# Substitutions in an antibody Fv directed at the Lid2 ARID domain

The target is the ARID domain of Lid2, a component of the Lid2 complex of *Schizosaccharomyces pombe*.

Target sequence: YEKNYDYFKKLKAFHESRGLYFYHPPIIGNRPVDFLRLRNAISKFTNSGSSLNNEILHKVIIYLRLEDTKEVRQVLTRCYDRYIKPFERDSS

Starting Fv: VH: EVQLVQSGAEVKKPGSSVKVSCKASGGSINTAGISWVRQAPGQGLEWMGVIFHGAGSTNYAQKFQGRVTITADESTSTAYMELSSLRSEDTAVYYCARIDMMAPDIESWGQGTLVTVSS VL: NFMLTQPHSVSESPGKTVTISCTRSSGSIRKGHVQWYQQRPGSAPTTVIYENSKRPSGVPDRFSGSIDSSSNSASLTISGLKTEDEADYYCQSNEGKKARLVFGGGTKLTVL

Predicted starting complex, target first:
């Protein structure tokens, strides 16, 4: 819970210092996306820096207890590729 | 790929209102913002406002505050822009644009809706 | 609040290179990602550059974008000009944490 807030704060600061301002966190199932939980779910099924294929993405969705829809796939892929992956690559 | 299809051209008299629709297909209006941008003949692009329906927020450009209303209907995946007290200066093509909820880039544009305001 | 200023028009011959500038009036150009849109007559705009320098899929690599802190500006560069590149070009950035889009005034590119 507090670890998730600290992770999101660092993620946000990283991107905002580079000109990418956050409007609203993405919403899935009436809840904002938990970026730390998503990052941890992805790292469970793939190596860091890898692209998400459809099989891995399905496993991540099931792990997060979300519906596997085209829309959910698009949202999670964008969160990883645009926000998590650059932050994890450049801040480590 | 989310496609935006707008309602057809309209001819309006001064003092009336217009309501333009923007239907999203291939995606939900809950996962993105729908921004409205207009372009008068021979002029540039002018931002009017945005709705983030999934987040329950709406923002308007100061120039249009009080005359513009942006709404959405999740069940039909459709956003609406209503502009009231129309003047001849409101003659323009009105575009809807899908924007990311977190970042300010346009993912896709509607085809545009010509609104002509003439006496 | 800030403005983005573009030249009204530019022209160049086929096969040559053109650069379109986009100067930010206040605050640093680095404080908001710059997008570039191409608009042909009678059509909706399409994105040719996002996040300062990235190209969407299907946009040729002869389109490039950059920013320059010393002039507080962004640039769209089109090399190997083709007659099909004749269009209006708009830069766009955003204002802080709001979803307010700020567009440049547009540049008419003529390919002679």
């Amino acid at each position: 819970y507090e670890k998730n807030y600290d992770y999101f704060k660092k993620l946000k600061a990283f991107h905002e210092s580079r000109g990418l301002y956050f409007y609203h966190p993405p919403i899935i199932g009436n809840r904002p996306v938990d970026f730390l939980r998503l990052r941890n779910a992805i790292s469970k099924f793939t190596n860091s820096g890898s692209s998400l294929n459809n099989e891995i993405l399905h496993k991540v969705i099931i792990y997060l207890r979300l519906e596997d829809t085209k829309e959910v796939r698009q949202v999670l892929t964008r969160c990883y590729d645009r926000y998590i992956k650059p932050f994890e690559r450049d801040s480590s | 790929e989310v496609q935006l299809v707008q309602s057809g051209a309209e001819v309006k008299k001064p003092g009336s209102s217009v309501k333009v629709s923007c239907k999203a297909s291939g995606g939900s209006i809950n996962t993105a913002g729908i921004s409205w941008v207009r372009q008068a003949p021979g002029q540039g692009l002018e931002w009017m406002g945005v709705i983030f329906h999934g987040a329950g927020s709406t923002n308007y450009a100061q120039k249009f505050q009080g005359r513009v209303t942006i709404t959405a209907d999740e069940s039909t995946s459709t956003a609406y822009m209503e502009l009231s007290s129309l003047r001849s200066e409101d003659t323009a093509v009105y575009y809807c644009a899908r924007i990311d909820m977190m970042a300010p880039d346009i993912e896709s544009w509607g085809q545009g809706t010509l609104v002509t305001v003439s006496s | 609040n800030f403005m983005l200023t573009q030249p009204h028009s530019v022209s160049e011959s086929p096969g040559k290179t053109v650069t379109i500038s986009c100067t930010r009036s206040s605050g640093s150009i680095r404080k908001g990602h710059v997008q570039w849109y191409q608009q042909r007559p009678g059509s909706a705009p399409t994105t040719v550059i996002y996040e300062n320098s990235k190209r969407p899929s299907g946009v040729p690599d002869r389109f490039s974008g950059s920013i320059d802190s010393s002039s507080n500006s962004a640039s769209l560069t089109i090399s190997g000009l083709k007659t099909e590149d004749e269009a209006d070009y708009y830069c766009q950035s955003n204002e802080g944490k709001k979803a307010r889009l700020v567009f440049g005034g547009g540049t008419k590119l003529t390919v002679l």

The site combines an aromatic-rich loop, running from Gly19 to Asn30, with neighbouring helical residues that include Glu71, Arg78, Arg82 and Tyr83. Antibody residues are labelled heavy or light and numbered sequentially along each chain; residues without a chain label belong to the target. All structures and changes in binding are computed rather than measured. Each trial modifies the current lead, the best design up to that point.

## Trial 1: heavy M101Y+D105E, light A99V

In the starting design, heavy Met101 rests on Pro26 and forms a backbone hydrogen bond with His24, heavy Asp105 pairs with Arg82, and light Ala99 touches Tyr23. The model estimates that the three substitutions boost binding slightly, making this variant the current lead.

Heavy Tyr101 lies along His24, Pro25, Pro26 and Ile27, heavy Glu105 reaches both Arg78 and Arg82, and light Val99 stays on Tyr23. The broader ring and longer acid may outweigh the His24 contacts that heavy Phe52 and Ser57 lose, although no substitution is isolated.

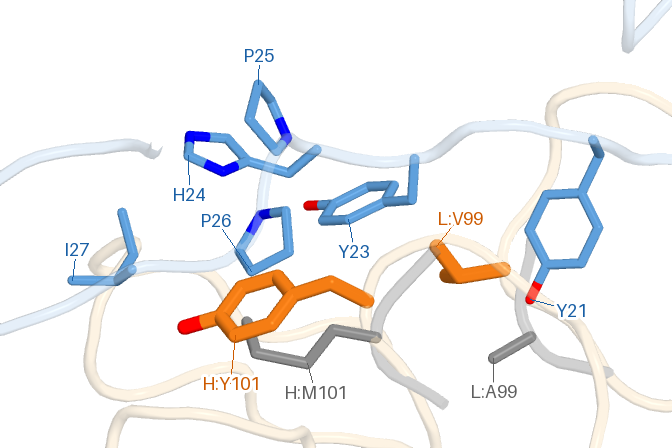
Heavy M101Y and light A99V beside target Tyr21 and Tyr23 to Ile27, with old side chains gray, new ones orange and target residues blue. The close-ups each come from a single predicted structure, whose polar contacts are dashed; the description keeps to bonds found in a majority of the models.

## Trial 2: heavy S28K+G54W, light E51Y+K97R

Heavy Ser28 hydrogen-bonds to Glu71 through its backbone, heavy Gly54 grazes Ile27, light Glu51 forms a salt bridge with Arg82, and light Lys97 touches Glu16. Predicted target engagement is greatly reduced, and the current lead stands.

The variant cannot be placed reliably. Removing an acidic partner of Arg82 or crowding the loop with tryptophan could contribute.

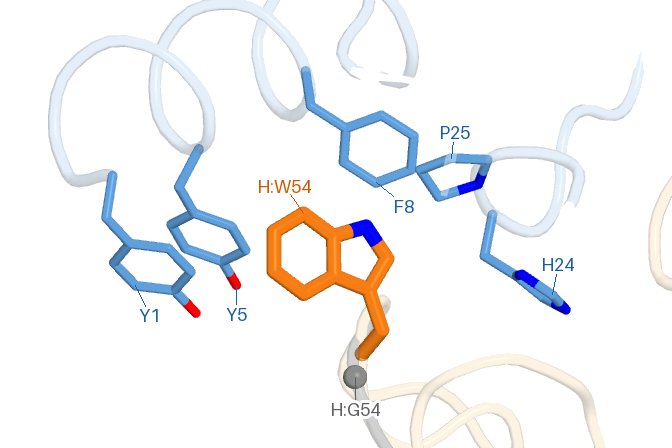
Heavy G54W, with the old binder laid onto the new pose, near target Tyr1, Tyr5, Phe8, His24 and Pro25.

## Trial 3: heavy G54I+Y101W+P104F, light V99S

Heavy Gly54 lies near Ile27, heavy Tyr101 covers His24 to Ile27, heavy Pro104 rests on Tyr21, and light Val99 meets Tyr23. The modelled interaction suffers severely, and the substitutions are discarded.

No dependable binding geometry emerges. Three enlarged side chains may be more than the space against the target loop can hold.

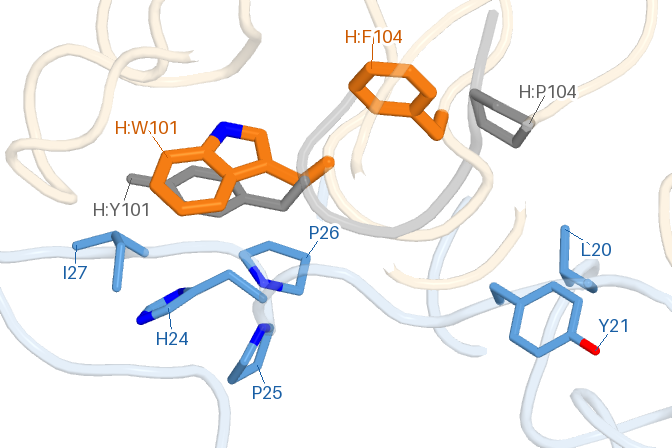
Heavy Y101W+P104F with target Leu20, Tyr21 and His24 to Ile27.

## Trial 4: heavy S28R+R98N+Y101L+A103D

Heavy Ser28 and Arg98 engage Glu71, by backbone hydrogen bond and salt bridge respectively. Heavy Tyr101 covers His24 to Ile27, while heavy Ala103 brushes Leu20, Tyr21, Arg82 and Tyr83. Were the antibody to take on these substitutions, a large loss of binding would be expected, so none is kept.

The new contacts are uncertain, but losing a salt bridge and an aromatic ring together is plausibly costly.

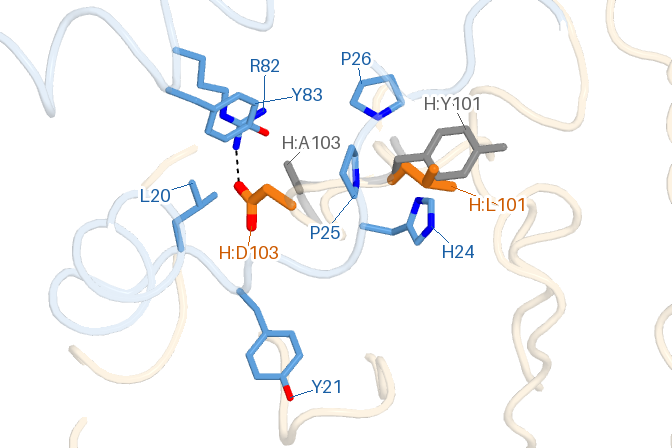
Heavy Y101L+A103D with target Tyr21, His24, Pro26, Arg82 and Tyr83.

## Trial 5: light R30S

Light Arg30, in CDR-L1, makes only glancing contact with Gly19. The model estimates that serine boosts binding, and it joins the current lead.

Serine touches Gly19 just as faintly, so the contacts do not explain the gain. Removing a positive charge near an arginine-bearing site may help.

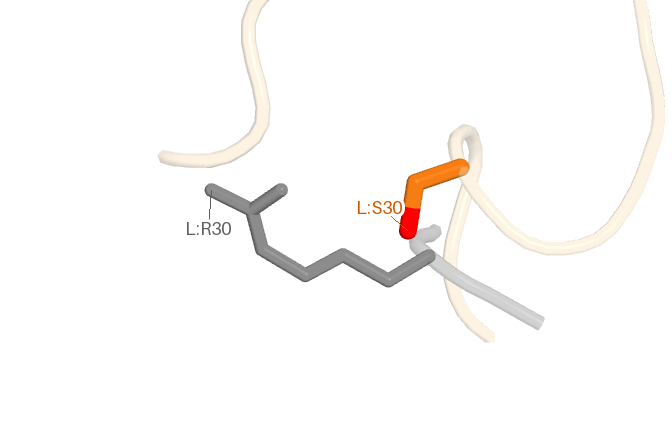
Light R30S, with no target residue close enough to be drawn.

## Trial 6: heavy A103H

Heavy Ala103, in CDR-H3, sits just within reach of Tyr21, Arg82 and Tyr83. With histidine, computed engagement is comparable to that of the current lead, which keeps alanine.

Histidine packs against and hydrogen-bonds to all three residues, and further bonds to Tyr23 and His24 appear elsewhere. The cost of burying a polar ring may cancel these gains.

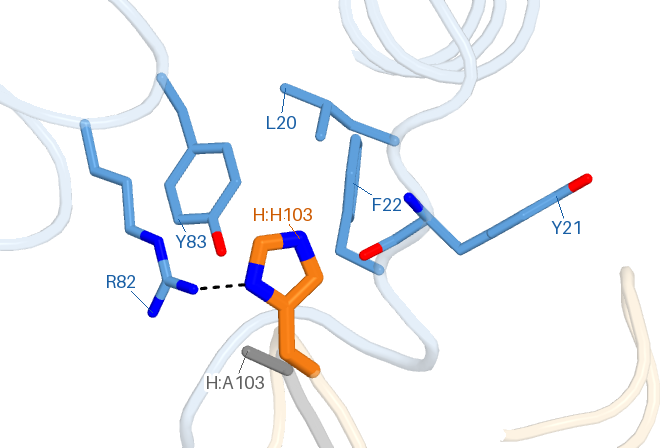
Heavy A103H among target Leu20, Tyr21, Phe22, Arg82 and Tyr83.

## Trial 7: heavy T31K

Heavy Thr31, in CDR-H1, lies against Glu71 and hydrogen-bonds to it. The predicted interaction suffers greatly with lysine, so threonine stays.

The model finds no trustworthy arrangement for this complex. Although lysine complements glutamate in charge, it is probably too long to replace a close hydroxyl contact.

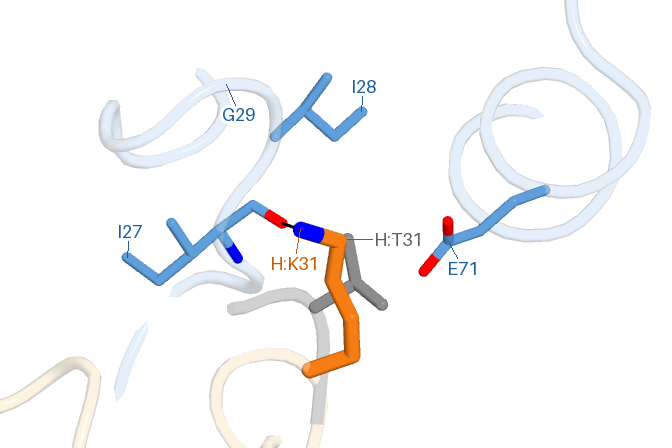
Heavy T31K with target Ile27, Ile28, Gly29 and Glu71.

## Trial 8: heavy Y101M+E105D, light P56A+V99P

Heavy Tyr101 covers His24 to Ile27 and pairs its backbone with that of Tyr23, while heavy Glu105 bridges to Arg82. Light Val99 touches Tyr23, and light Pro56 has no consistent partner. Adopting this set would bring a predicted loss of binding, and the current lead is retained.

Heavy Met101 makes only a backbone bond with His24, whereas heavy Asp105 and light Pro99 keep their partners. Elsewhere, heavy Thr31 loses its bond to Glu71 as CDR-H1 contacts rearrange, and heavy Phe52 leaves Tyr23. The result is consistent with a benefit from the tyrosine ring, without isolating it.

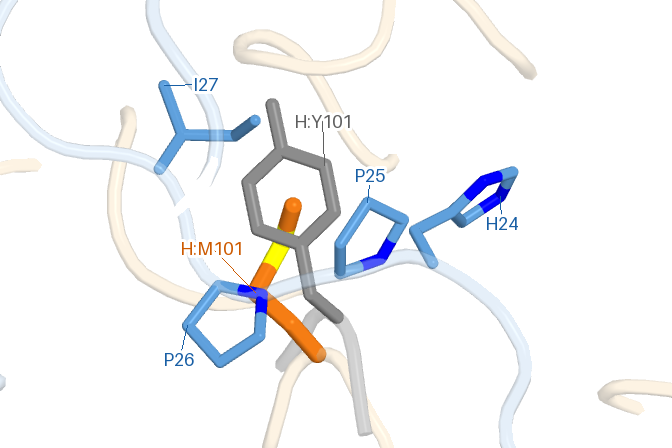
Heavy Y101M against target His24 to Ile27.

## Trial 9: heavy M102V

Heavy Met102 nestles among Phe22, Pro26, Phe35 and Tyr83, with its backbone bonded to Tyr83. The model estimates that valine diminishes binding, and it is not carried forward.

Valine no longer reaches Phe35, its backbone bonds to Tyr23 instead, and the backbone bond of heavy Tyr101 shifts to His24. Branching so near the main chain may fit poorly here, with no polar group to compensate.

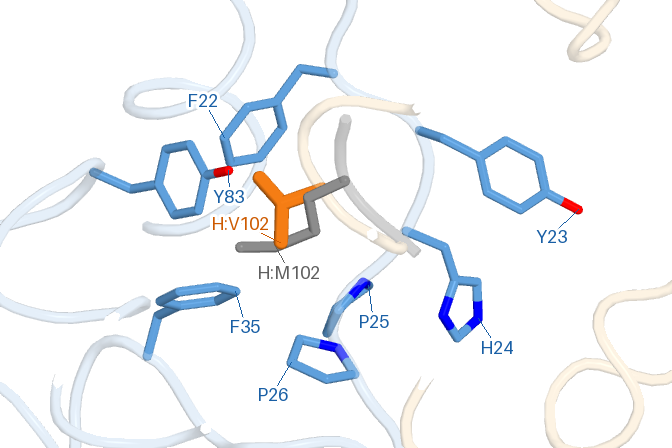
Heavy M102V with target Phe22, Tyr23, Pro26, Phe35 and Tyr83.

## Trial 10: heavy N30L+A32G+M102N, light N94A

Heavy Asn30 hydrogen-bonds to target Asn30, heavy Ala32 makes no lasting contact, heavy Met102 occupies the aromatic pocket, and light Asn94 skims Tyr21. Predicted engagement improves, and all four substitutions enter the current lead.

Heavy Asn102 gives up Pro26 and Phe35 but still lies against Phe22 and Tyr83. Its backbone pairs with those of Tyr21 and Phe22, while its side chain bonds to the main chain of Tyr23 and His24. Light Ala94 settles on Tyr21, heavy Leu30 only grazes the target, and heavy Gly32 stays clear. Satisfying the loop's backbone is a plausible source of the gain, though the credit cannot be divided.

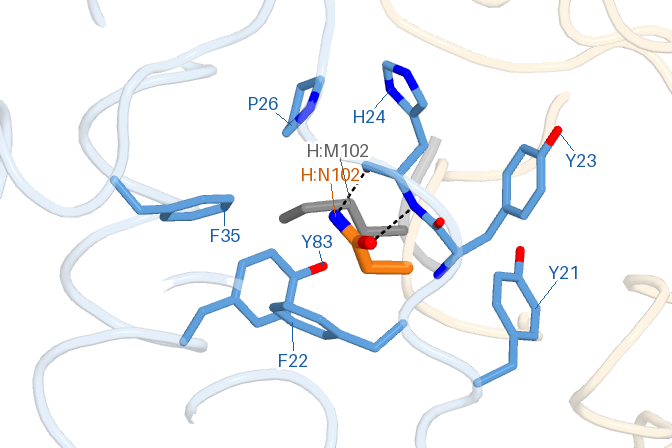
Heavy M102N with target Tyr21 to His24, Pro26, Phe35 and Tyr83.

## Trial 11: heavy L30V

Heavy Leu30 lightly touches Ile27 and target Asn30. The modelled interaction is essentially unaffected by valine, and leucine remains.

Valine sits more firmly on Ile27, and heavy Ile99 gains contact with Tyr21. This position appears peripheral enough to accept either aliphatic residue.

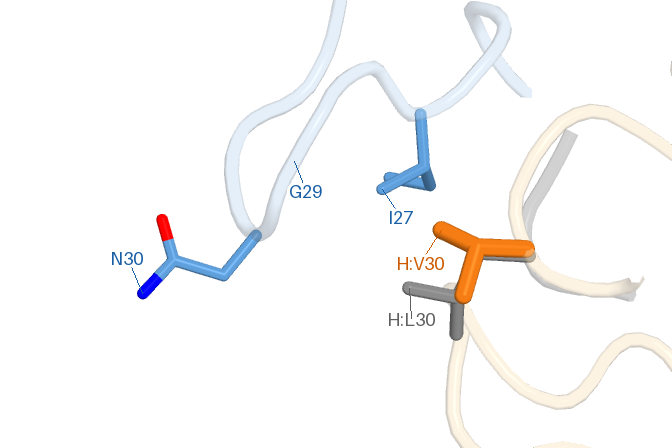
Heavy L30V near target Ile27, Gly29 and Asn30.

## Trial 12: heavy N102W

Heavy Asn102 bonds along the backbone from Tyr21 to His24 and rests against Phe22 and Tyr83. Were it to become tryptophan, the expected result would be a large loss of binding, so asparagine is kept.

The complex has no well-defined geometry. The indole is probably too bulky for the pocket and cannot reproduce the amide's hydrogen bonds.

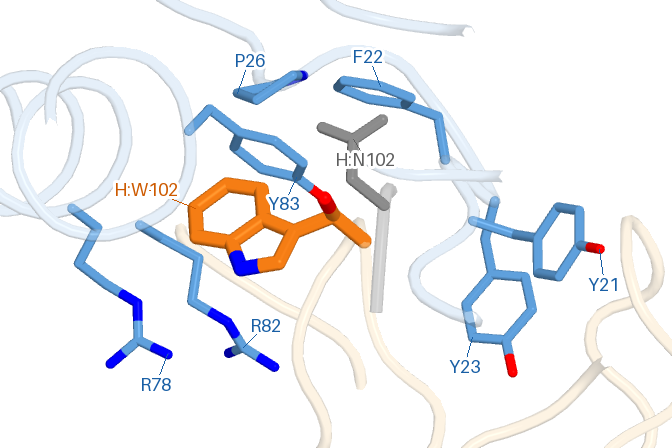
Heavy N102W with target Tyr21 to Tyr23, Arg78, Arg82 and Tyr83.

## Trial 13: heavy Y101F+N102L+A103H, light V99F

Heavy Tyr101, Asn102 and Ala103 all hydrogen-bond to the target loop, and light Val99 touches Tyr21 and Tyr23. The model estimates that these substitutions diminish binding sharply, and they are dropped.

No new contacts can be assigned with confidence. Leucine lacks the amide, and two added rings may crowd Tyr21, even though heavy A103H alone is neutral in an earlier background.

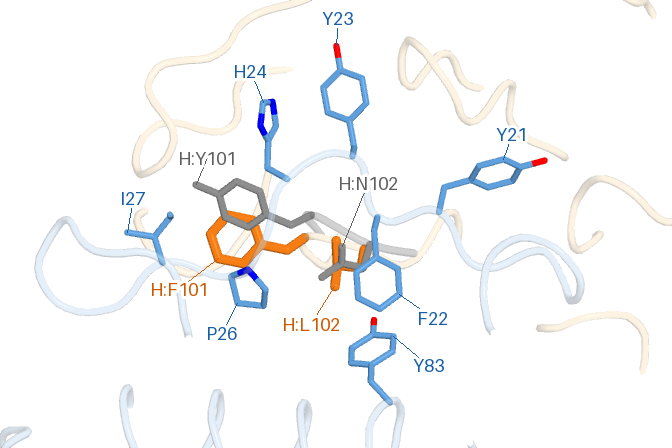
Heavy Y101F+N102L with target Tyr21 to His24, Pro26, Ile27 and Tyr83.

## Trial 14: heavy G27H+D100Y, light G32E+H33L

Heavy Gly27 and light Gly32 brush Glu71 and Gly19, respectively. Heavy Asp100 forms a salt bridge with Arg78 and hydrogen bonds with Tyr21 and Tyr83. Light His33 bonds to the backbones of Arg18 and Gly19 and leans on Leu20. Computed engagement falls far below that of the current lead, which is unchanged.

The variant's placement is unreliable. Removing two polar anchors, the aspartate and the histidine, is a likely cause.

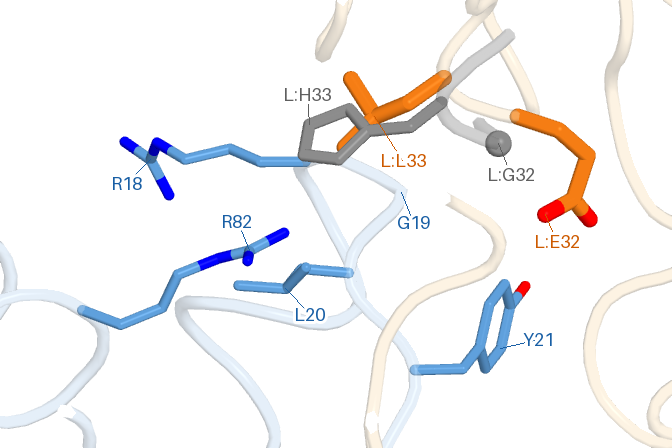
Light G32E+H33L with target Arg18 to Tyr21 and Arg82.

## Trial 15: heavy G54F+A55T, light H33I

In CDR-H2, heavy Gly54 borders Ile27 and heavy Ala55 meets His24, while light His33 holds Arg18 to Leu20. The predicted interaction suffers badly, and the set is rejected.

No convincing binding mode is found. Isoleucine cannot supply histidine's side-chain hydrogen bond, but added bulk in CDR-H2 could equally be responsible.

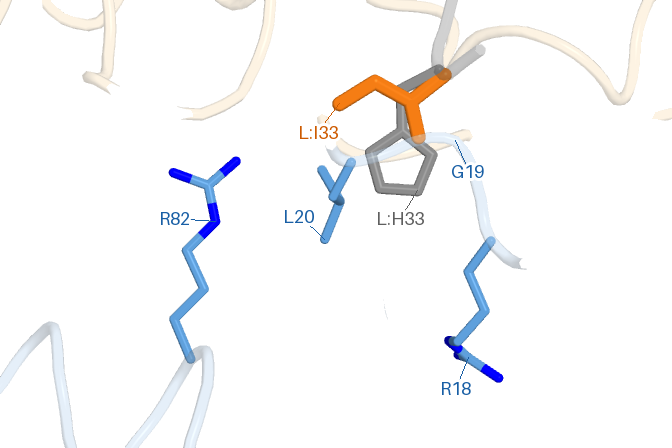
Light H33I with target Arg18, Gly19, Leu20 and Arg82.

## The resulting design

The best design is that of trial 10, carrying heavy N30L+A32G+M101Y+M102N+D105E and light R30S+N94A+A99V. It is predicted to bind far better than the starting Fv, with moderate confidence in the modelled interface.

Final Fv: VH: EVQLVQSGAEVKKPGSSVKVSCKASGGSILTGGISWVRQAPGQGLEWMGVIFHGAGSTNYAQKFQGRVTITADESTSTAYMELSSLRSEDTAVYYCARIDYNAPEIESWGQGTLVTVSS VL: NFMLTQPHSVSESPGKTVTISCTRSSGSISKGHVQWYQQRPGSAPTTVIYENSKRPSGVPDRFSGSIDSSSNSASLTISGLKTEDEADYYCQSAEGKKVRLVFGGGTKLTVL

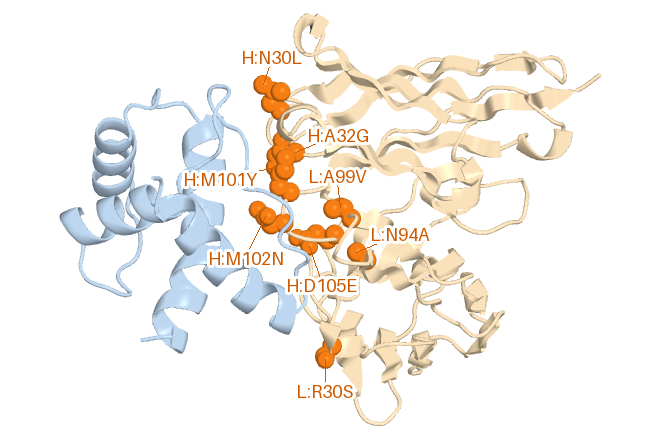
The final complex, with the target pale blue, the antibody pale orange and side chains that differ from the start as orange spheres.

## What the target wants from a binder

The predictions favor a CDR-H3 that hydrogen-bonds along the backbone from Tyr21 to His24, with tyrosine at heavy 101 covering the loop and a compact amide at heavy 102 beside Phe22 and Tyr83. Around this core they favor acids, with heavy Asp100 and Glu107 facing Arg78, and heavy Glu105 and light Glu51 facing Arg82. Heavy Thr31 and light His33 supply flanking hydrogen bonds, small nonpolar residues at heavy 104 and light 94 and 99 meet the loop's tyrosines, and serine is preferred to arginine at light 30.

Single substitutions argue against lysine at heavy 31 and valine or tryptophan at heavy 102. Bulk at heavy 54 and replacement of heavy Asp100 or light His33 also look unfavorable, though they are tested only in combinations. Extra contacts, such as those gained at heavy 30 and 103, do not by themselves improve predicted binding.